Side-chain swaps in a nanobody against a Weissella ArpU family regulator

The target was an ArpU family transcriptional regulator from Weissella, possibly a single domain of it.

Target sequence: MRLQGGDAVGFLYTKELDEVATRAKVREFFEDDFPRLQQQAHIDYVSIKSPVISGMPGGGHYGNATDDKYSMHTQAKMYLAAINEAFEGLRQPYRHFMELRYYKQLTWEQISDRTPYSERQGQNIINEAFIMFAFAFADTLELRVFK

Starting nanobody, numbered sequentially along the chain: QVQLQESGGGLVQAGGSLRLSCAASERTRSRATMGWFRQGPGKEREFAAAINWLIGITYYADSVKGRFTISRDNDKNTVYLQMNSLKPDDTAVYYCAATSGLFVRDLDNPDKVNYWGQGTQVTVSS

Modelled complex:
Amino acid sequence: MRLQGGDAVGFLYTKELDEVATRAKVREFFEDDFPRLQQQAHIDYVSIKSPVISGMPGGGHYGNATDDKYSMHTQAKMYLAAINEAFEGLRQPYRHFMELRYYKQLTWEQISDRTPYSERQGQNIINEAFIMFAFAFADTLELRVFK
Amino acid sequence: QVQLQESGGGLVQAGGSLRLSCAASERTRSRATMGWFRQGPGKEREFAAAINWLIGITYYADSVKGRFTISRDNDKNTVYLQMNSLKPDDTAVYYCAATSGLFVRDLDNPDKVNYWGQGTQVTVSS
């Protein structure tokens, strides 16, 4: 990297991004992992608060069963907070579309009914938002794929 | 390719301590969870300890809880296993492991491990 060469063309060089694979990884993350994180943040927290000593499922005196639920709850909340922070870094309209699709869980038809964009245009917006999210989320989990 | 390199194994007397290290060949955040398995003579490989790279939450097998402590050093891309109050039953080959799974519990299943180290022998004499 030659930013100091005095010829002002000290460009940063990076590995070439595989956009197709990156979008696929981000889509998979939001379709599979994100709902599971939301569930674990809610279910584990509620279960931990309940005074259920004698009724612990699984019975095998694994001494950390309650600790395991608490640990999964805490981990899920930390990932969700990091996801939220990455969303706050997305410029419009990308942030809005990602929120509609994944927080509000709207179908493409519902999104097109609530925005000035067609279903196809909304899908294109979200595909670009996936790339932006992958970069914003890279300090938490690497979803970018490089050639 | 990510390579995991263990070190720190050896011979120690019962009641003693050892510290294992596992260095990854490159920094990767795609390995959200790292940890250790062990395999004693004639036994199956079993989970020992795991740590979440992002927030440092840990998870231990019951057999080592209270005696072993897992930790990480982000700058060195290294995970440590501090083993105290060692018993002869702790004699095993210790393997570093890493997975892209988000939860430390993802490591309790060896089939979910994406990368294994070569192993380091720990022998605890009576």
């Amino acid at each position: 990297m030659r930013l100091q060469g005095g010829d002002a063309v000290g460009f940063l060089y990076t590995k070439e991004l595989d956009e197709v694979a990156t979008r696929a990884k981000v889509r998979e993350f939001f379709e599979d992992d994100f709902p599971r994180l939301q569930q674990q943040a809610h279910i584990d927290y509620v279960s931990i608060k309940s005074p259920v000593i004698s009724g612990m499922p699984g019975g095998g005196h694994y001494g950390n069963a309650t600790d395991d639920k608490y640990s999964m709850h805490t981990q899920a909340k930390m990932y969700l907070a990091a996801i939220n922070e990455a969303f706050e870094g997305l410029r419009q309209p990308y942030r809005h579309f990602m929120e509609l699709r994944y927080y509000k869980q709207l179908t493409w038809e519902q999104i097109s009914d609530r925005t000035p964009y067609s279903e196809r245009q909304g899908q294109n917006i979200i595909n670009e938002a996936f790339i932006m999210f992958a970069f914003a989320f890279a300090d938490t989990l690497e979803l970018r794929v490089f050639k | 390719q990510v390579q995991l390199q263990e070190s720190g194994g050896g011979l120690v007397q019962a009641g003693g301590s050892l510290r294992l290290s596992c260095a990854a060949s490159e920094r990767t955040r795609s390995r959200a969870t790292m940890g250790w398995f062990r395999q004693g003579p004639g036994k199956e490989r079993e989970f020992a300890a795991a740590i979440n790279w992002l927030i440092g939450i840990t998870y231990y097998a019951d057999s080592v809880k209270g005696r072993f402590t897992i930790s990480r050093d982000n700058d060195k891309n290294t995970v440590y296993l501090q083993m105290n109050s060692l018993k002869p039953d702790d004699t095993a080959v210790y393997y570093c492991a890493a997975t892209s799974g988000l939860f430390v519990r993802d490591l309790d299943n060896p089939d979910k491990v994406n990368y294994w180290g070569q192993g380091t022998q720990v022998t605890v004499s009576s």

All structures and binding outcomes here came from computer prediction, and none was measured.

1. The first candidate, R105L in CDR3, was a poorer predicted binder than the starting design. The nanobody's Arg105 had rested against the target's Asp68 and Met72, and with leucine the complex could not be modelled reliably. A purely hydrophobic side chain may have been a poor neighbor for the acidic Asp68. The start remained the working design.

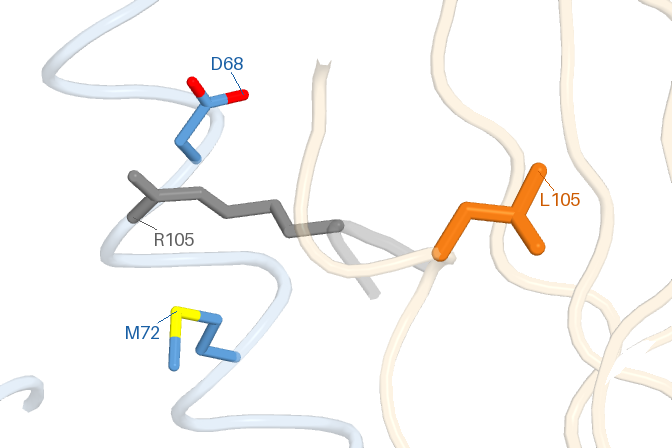
R105L overlaid on the earlier pose near Asp68 and Met72, with the old side chain gray, the new one orange and target residues blue. Only one of the repeated predictions is pictured each time, with dashes for its possible hydrogen bonds; only those that persist from model to model count as bonds in the text.

2. L54G in CDR2 ranked far higher and became the working design. Leu54 had packed against the target's Tyr79, whereas glycine only brushed Asp139 and Thr140. The nanobody shifted: its Ile55 took up contact with Tyr79, and its Arg29 gained a salt bridge to the target's Asp33 and packing against Leu141. CDR2 gave up a hydrogen bond to Gln75 and its contacts with Thr74. Removing the side chain probably let the nanobody settle into a more favorable position.

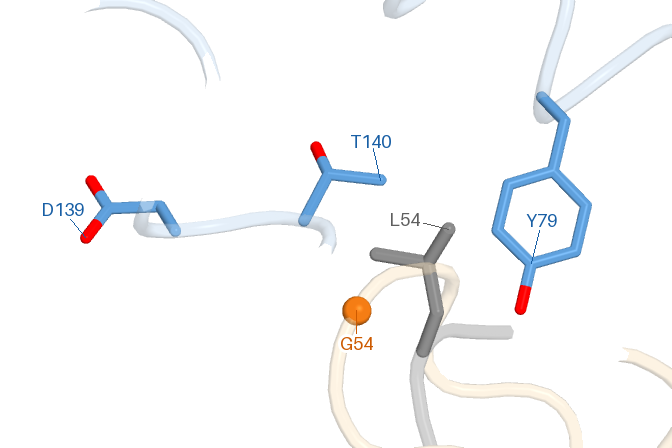
L54G with target residues Tyr79, Asp139 and Thr140.

3. Together, R27S, G54L and I57V made a far poorer predicted binder. In CDR1, Arg27 had formed salt bridges with the target's Asp139 and Glu142 and a hydrogen bond to the Ala138 backbone, while serine made no lasting contact. Leu54 lay against Met78, Tyr79 and Thr140, and shortening the nanobody's Ile57 lost Tyr70 and Met78, leaving Gln75. The pose moved, undoing the contacts that Arg29 and Ile55 had just gained. Restored bulk at 54 and lost charge at 27 were both plausible causes, but could not be separated.

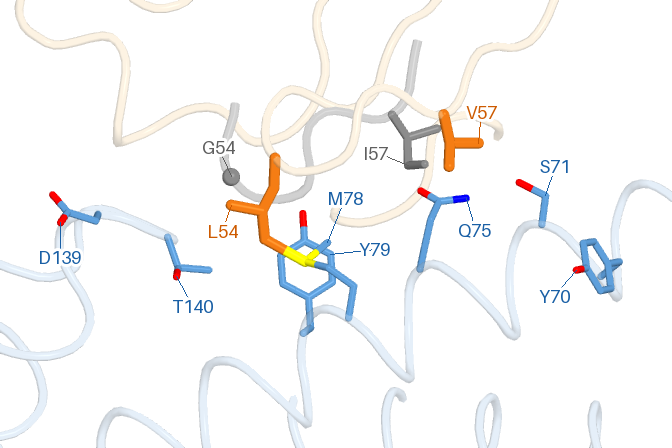
I57V and G54L with target residues including Tyr70, Gln75, Met78 and Tyr79.

4. The candidate carrying T28W, G54N and T58I ranked far lower, with no dependable binding pose. The nanobody's Thr28, Gly54 and Thr58 had only grazed the target, at Glu142, Asp139/Thr140 and Tyr70 respectively. All three swaps added bulk, so crowding was possible, though no single swap could be blamed.

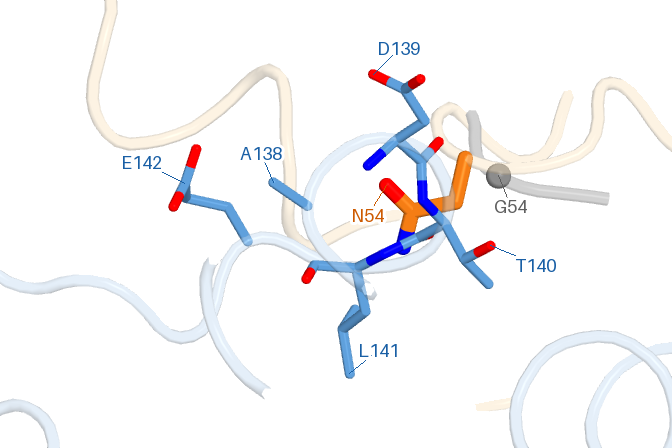
G54N overlaid on the earlier pose, beside the target stretch from Ala138 to Glu142.

5. S30D in CDR1 gave a better predicted binder and was carried forward. Neither serine nor aspartate held a steady contact with the target, but the neighboring Arg29 gained a backbone-to-backbone hydrogen bond with the target's Glu142. The aspartate may have acted indirectly, favoring a loop shape that allowed this bond.

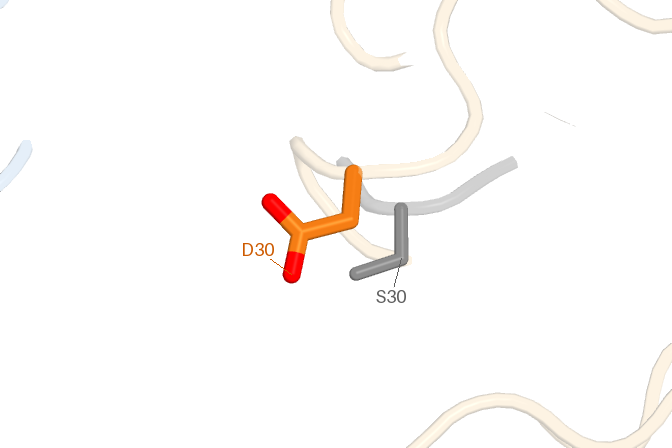
S30D, with no target residue close enough to be drawn.

6. With L102W in CDR3, the candidate ranked far lower. Leu102 had nestled among the target's Asp33, Leu37, Tyr79 and Leu141, its backbone hydrogen-bonded to Tyr79. The tryptophan version could not be placed on the target with confidence, suggesting that its double ring was too large for this largely hydrophobic site.

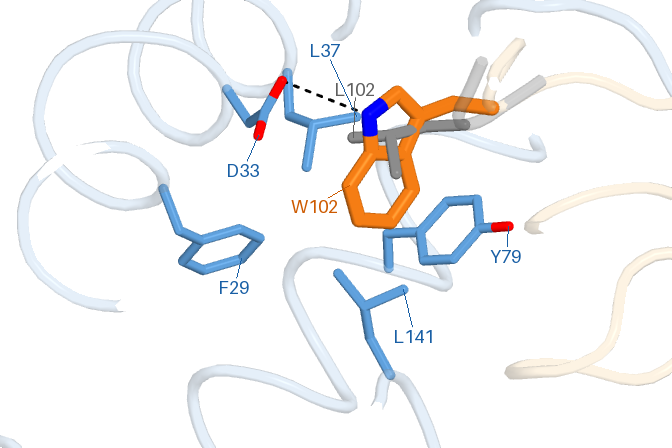
L102W with the target's Phe29, Asp33, Leu37, Tyr79 and Leu141.

7. I55H in CDR2 left the ranking about level and was not kept. Like isoleucine, histidine packed against the target's Gln75, Met78 and Tyr79, and it added a hydrogen bond to Gln75. That bond may only have repaid the cost of drawing a polar group out of water.

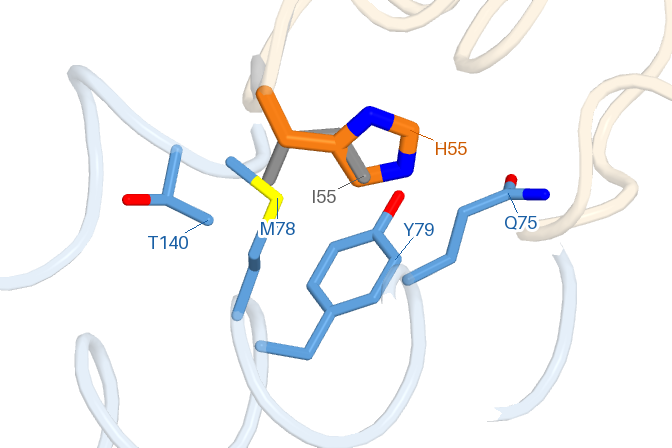
I55H with target residues Gln75, Met78, Tyr79 and Thr140.

8. D106N in CDR3 produced a poorer predicted binder. The swap removed a negative charge while preserving the side chain's size. Neither residue touched the target consistently, so the contacts did not explain the drop, and the working design retained Asp106.

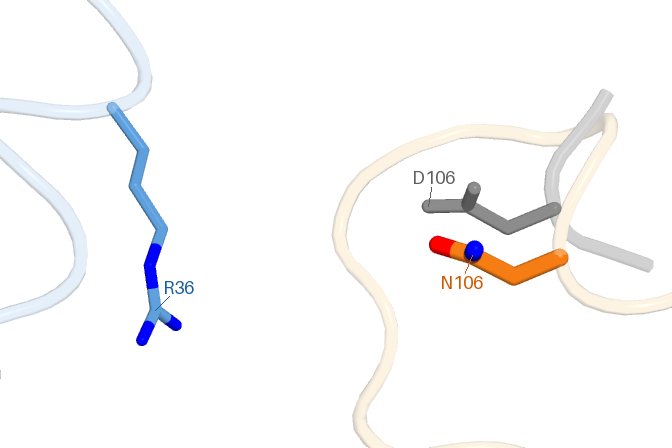
D106N with the target's Arg36.

9. F103K, also in CDR3, ranked far lower. The ring of Phe103 had lain against the target's helical residues Leu37, Met72, Gln75 and Ala76, and lysine left the model without a credible pose. Burying a positive charge on this mostly nonpolar patch was probably costly.

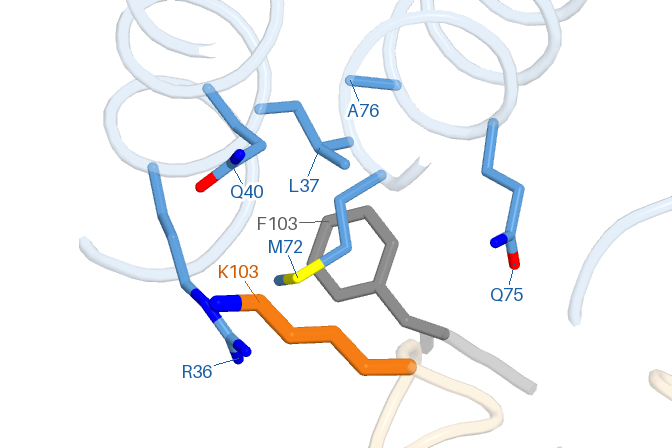
F103K overlaid on the earlier pose, among target residues including Leu37, Gln40, Met72 and Ala76.

10. Combining R29W, I57Y and F103S yielded a far poorer predicted binder, whose placement on the target was uncertain. Tryptophan could not reproduce Arg29's salt bridge to the target's Asp33. Tyrosine added bulk where Ile57 had fitted against Tyr70, Gln75 and Met78, and serine removed the ring that had covered Leu37, Met72 and Ala76. Any of these might have contributed.

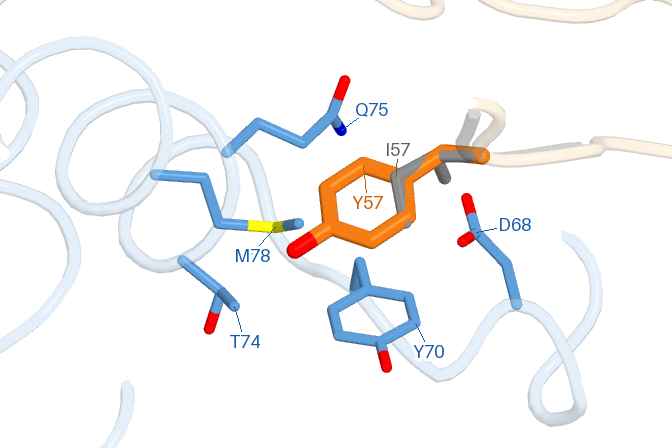
I57Y overlaid on the earlier pose, near target residues including Tyr70, Gln75 and Met78.

11. The swaps I55V, Y59D and L102V together ranked far lower. Val55 kept the same target partners as isoleucine. In CDR2, Tyr59 had made no stable contact, and its replacement put a negative charge near the target's Asp68. Val102 still touched Asp33 and Tyr79 but lost Leu37 and Leu141, and its backbone hydrogen bond moved from Tyr79 to Gln75. The nanobody's Asn52 and Arg105 gained some packing, while Ile57 lost Tyr70. Charge repulsion and an underfilled site at 102 were likely factors, though neither was tested alone.

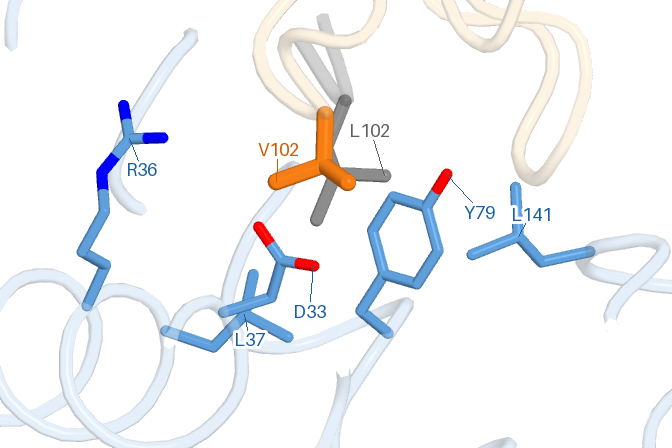
L102V with target residues including Asp33, Leu37, Tyr79 and Leu141.

12. N52I, I57V and Y59N, all in CDR2, made a better predicted binder that became the working design. Asn52 had hydrogen-bonded to the target's Tyr79, whereas isoleucine only skimmed Gln75 and Tyr79. Val57 preserved the packing against Tyr70, Gln75 and Met78, and position 59 still had no steady partner. The contacts offered no clear reason for the gain, which belonged to the three swaps as a group.

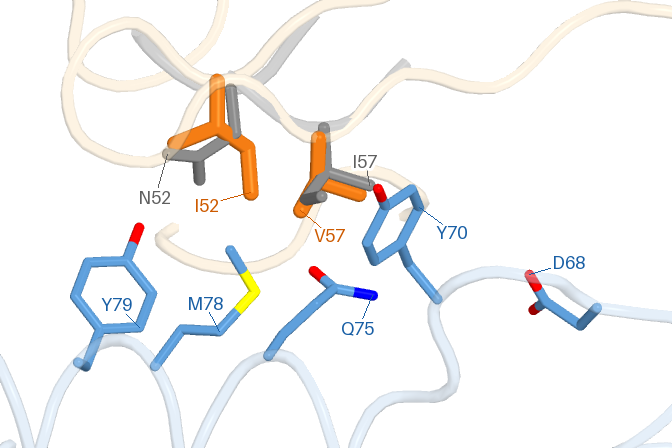
I57V and N52I with target residues including Tyr70, Gln75, Met78 and Tyr79.

13. The candidate with R27S, V57I and L102V ranked far lower. Ser27 lost arginine's links to the target's Ala138 and Glu142, Ile57 lost valine's hold on Tyr70, Gln75 and Met78, and Val102 kept only a faint touch on Tyr79. As the pose shifted, the nanobody's Ile52 gained packing on Tyr79, but Arg29 came away from Asp33, Leu141 and Glu142. Since Ile57 had been tolerated earlier, the other two swaps were the likelier causes.

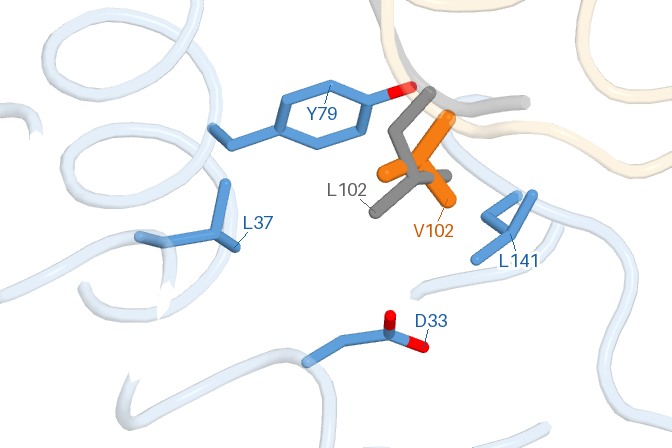
L102V with the target's Asp33, Leu37, Tyr79 and Leu141.

14. F103M was about as good a predicted binder as the working design, which stayed unchanged. Methionine maintained contact with the target's Met72, Gln75 and Ala76 but lost Leu37 and Gln40. Set beside the lysine result, this suggested that the site needed a sizeable nonpolar side chain, though not necessarily an aromatic one.

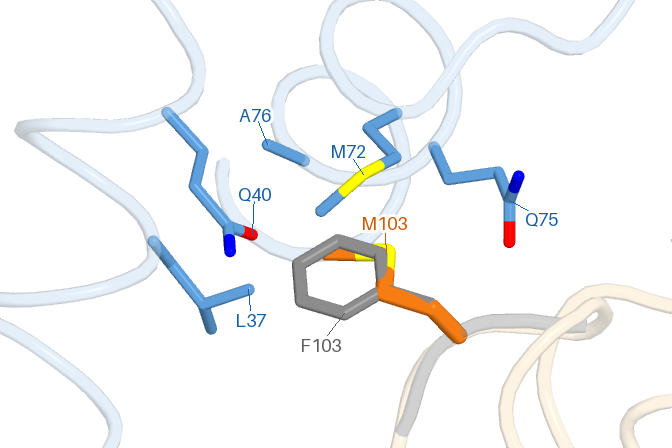
F103M with target residues Leu37, Gln40, Met72, Gln75 and Ala76.

15. R105H ranked much the same and was not adopted. By this stage the nanobody's Arg105 had no persistent target contact, and histidine made none either. The position apparently accepted another polar residue, although the earlier leucine swap had been made in a different pose and was not directly comparable.

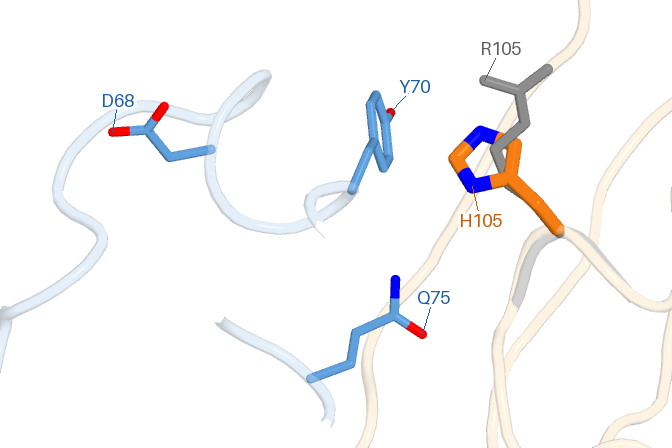
R105H with target residues Asp68, Tyr70 and Gln75.

16. E26K in CDR1 made no real difference to the ranking, and Glu26 stayed. The glutamate had only glanced off the target's Lys15, and lysine had no regular contact. This position was probably too peripheral for a charge reversal to matter.

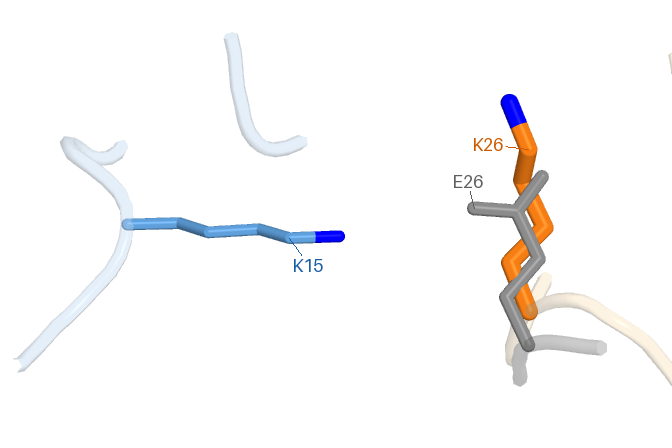
E26K with the target's Lys15.

The best design overall was candidate 12, which carried S30D, N52I, L54G, I57V and Y59N. It was a far better predicted binder than the start, with a confidently modelled interface.

Final sequence: QVQLQESGGGLVQAGGSLRLSCAASERTRDRATMGWFRQGPGKEREFAAAIIWGIGVTNYADSVKGRFTISRDNDKNTVYLQMNSLKPDDTAVYYCAATSGLFVRDLDNPDKVNYWGQGTQVTVSS

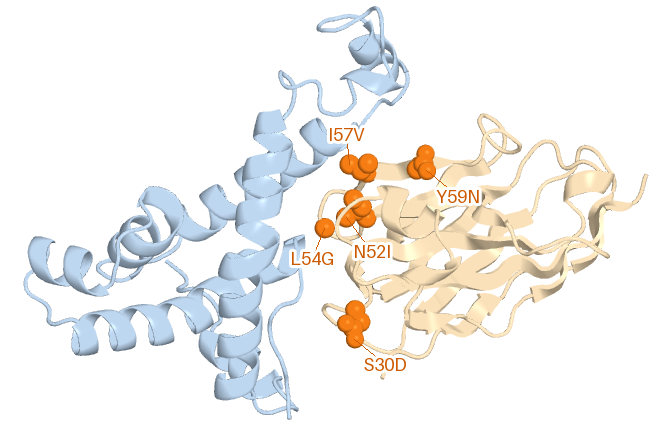
The whole final complex, with the target pale blue, the nanobody pale orange and side chains that differ from the start as orange spheres.

For this target, the predictions favored a hydrophobic CDR3 core. Leu102 fitted among the target's Asp33, Leu37, Tyr79 and Leu141, and phenylalanine or methionine at 103 covered Met72, Gln75 and Ala76. The backbones of the nanobody's Leu102 and Val104 added hydrogen bonds to Tyr79 and Gln75. In CDR2, the preference was for glycine at 54 and modest side chains against Gln75 and Met78: isoleucine or histidine at 55, and valine or isoleucine at 57. In CDR1, Arg27 and Arg29 paired with the target's acidic Glu142 and Asp33, although neither arginine was swapped alone. Aspartate was favored at 30 and 106 despite making no steady contact.

The predictions argued most directly against leucine at 54, tryptophan at 102, lysine at 103 and, in the starting pose, leucine at 105. Evidence from combined swaps also cautioned against shrinking Leu102, removing either of those CDR1 arginines, or placing a negative charge at 59 near the target's Asp68.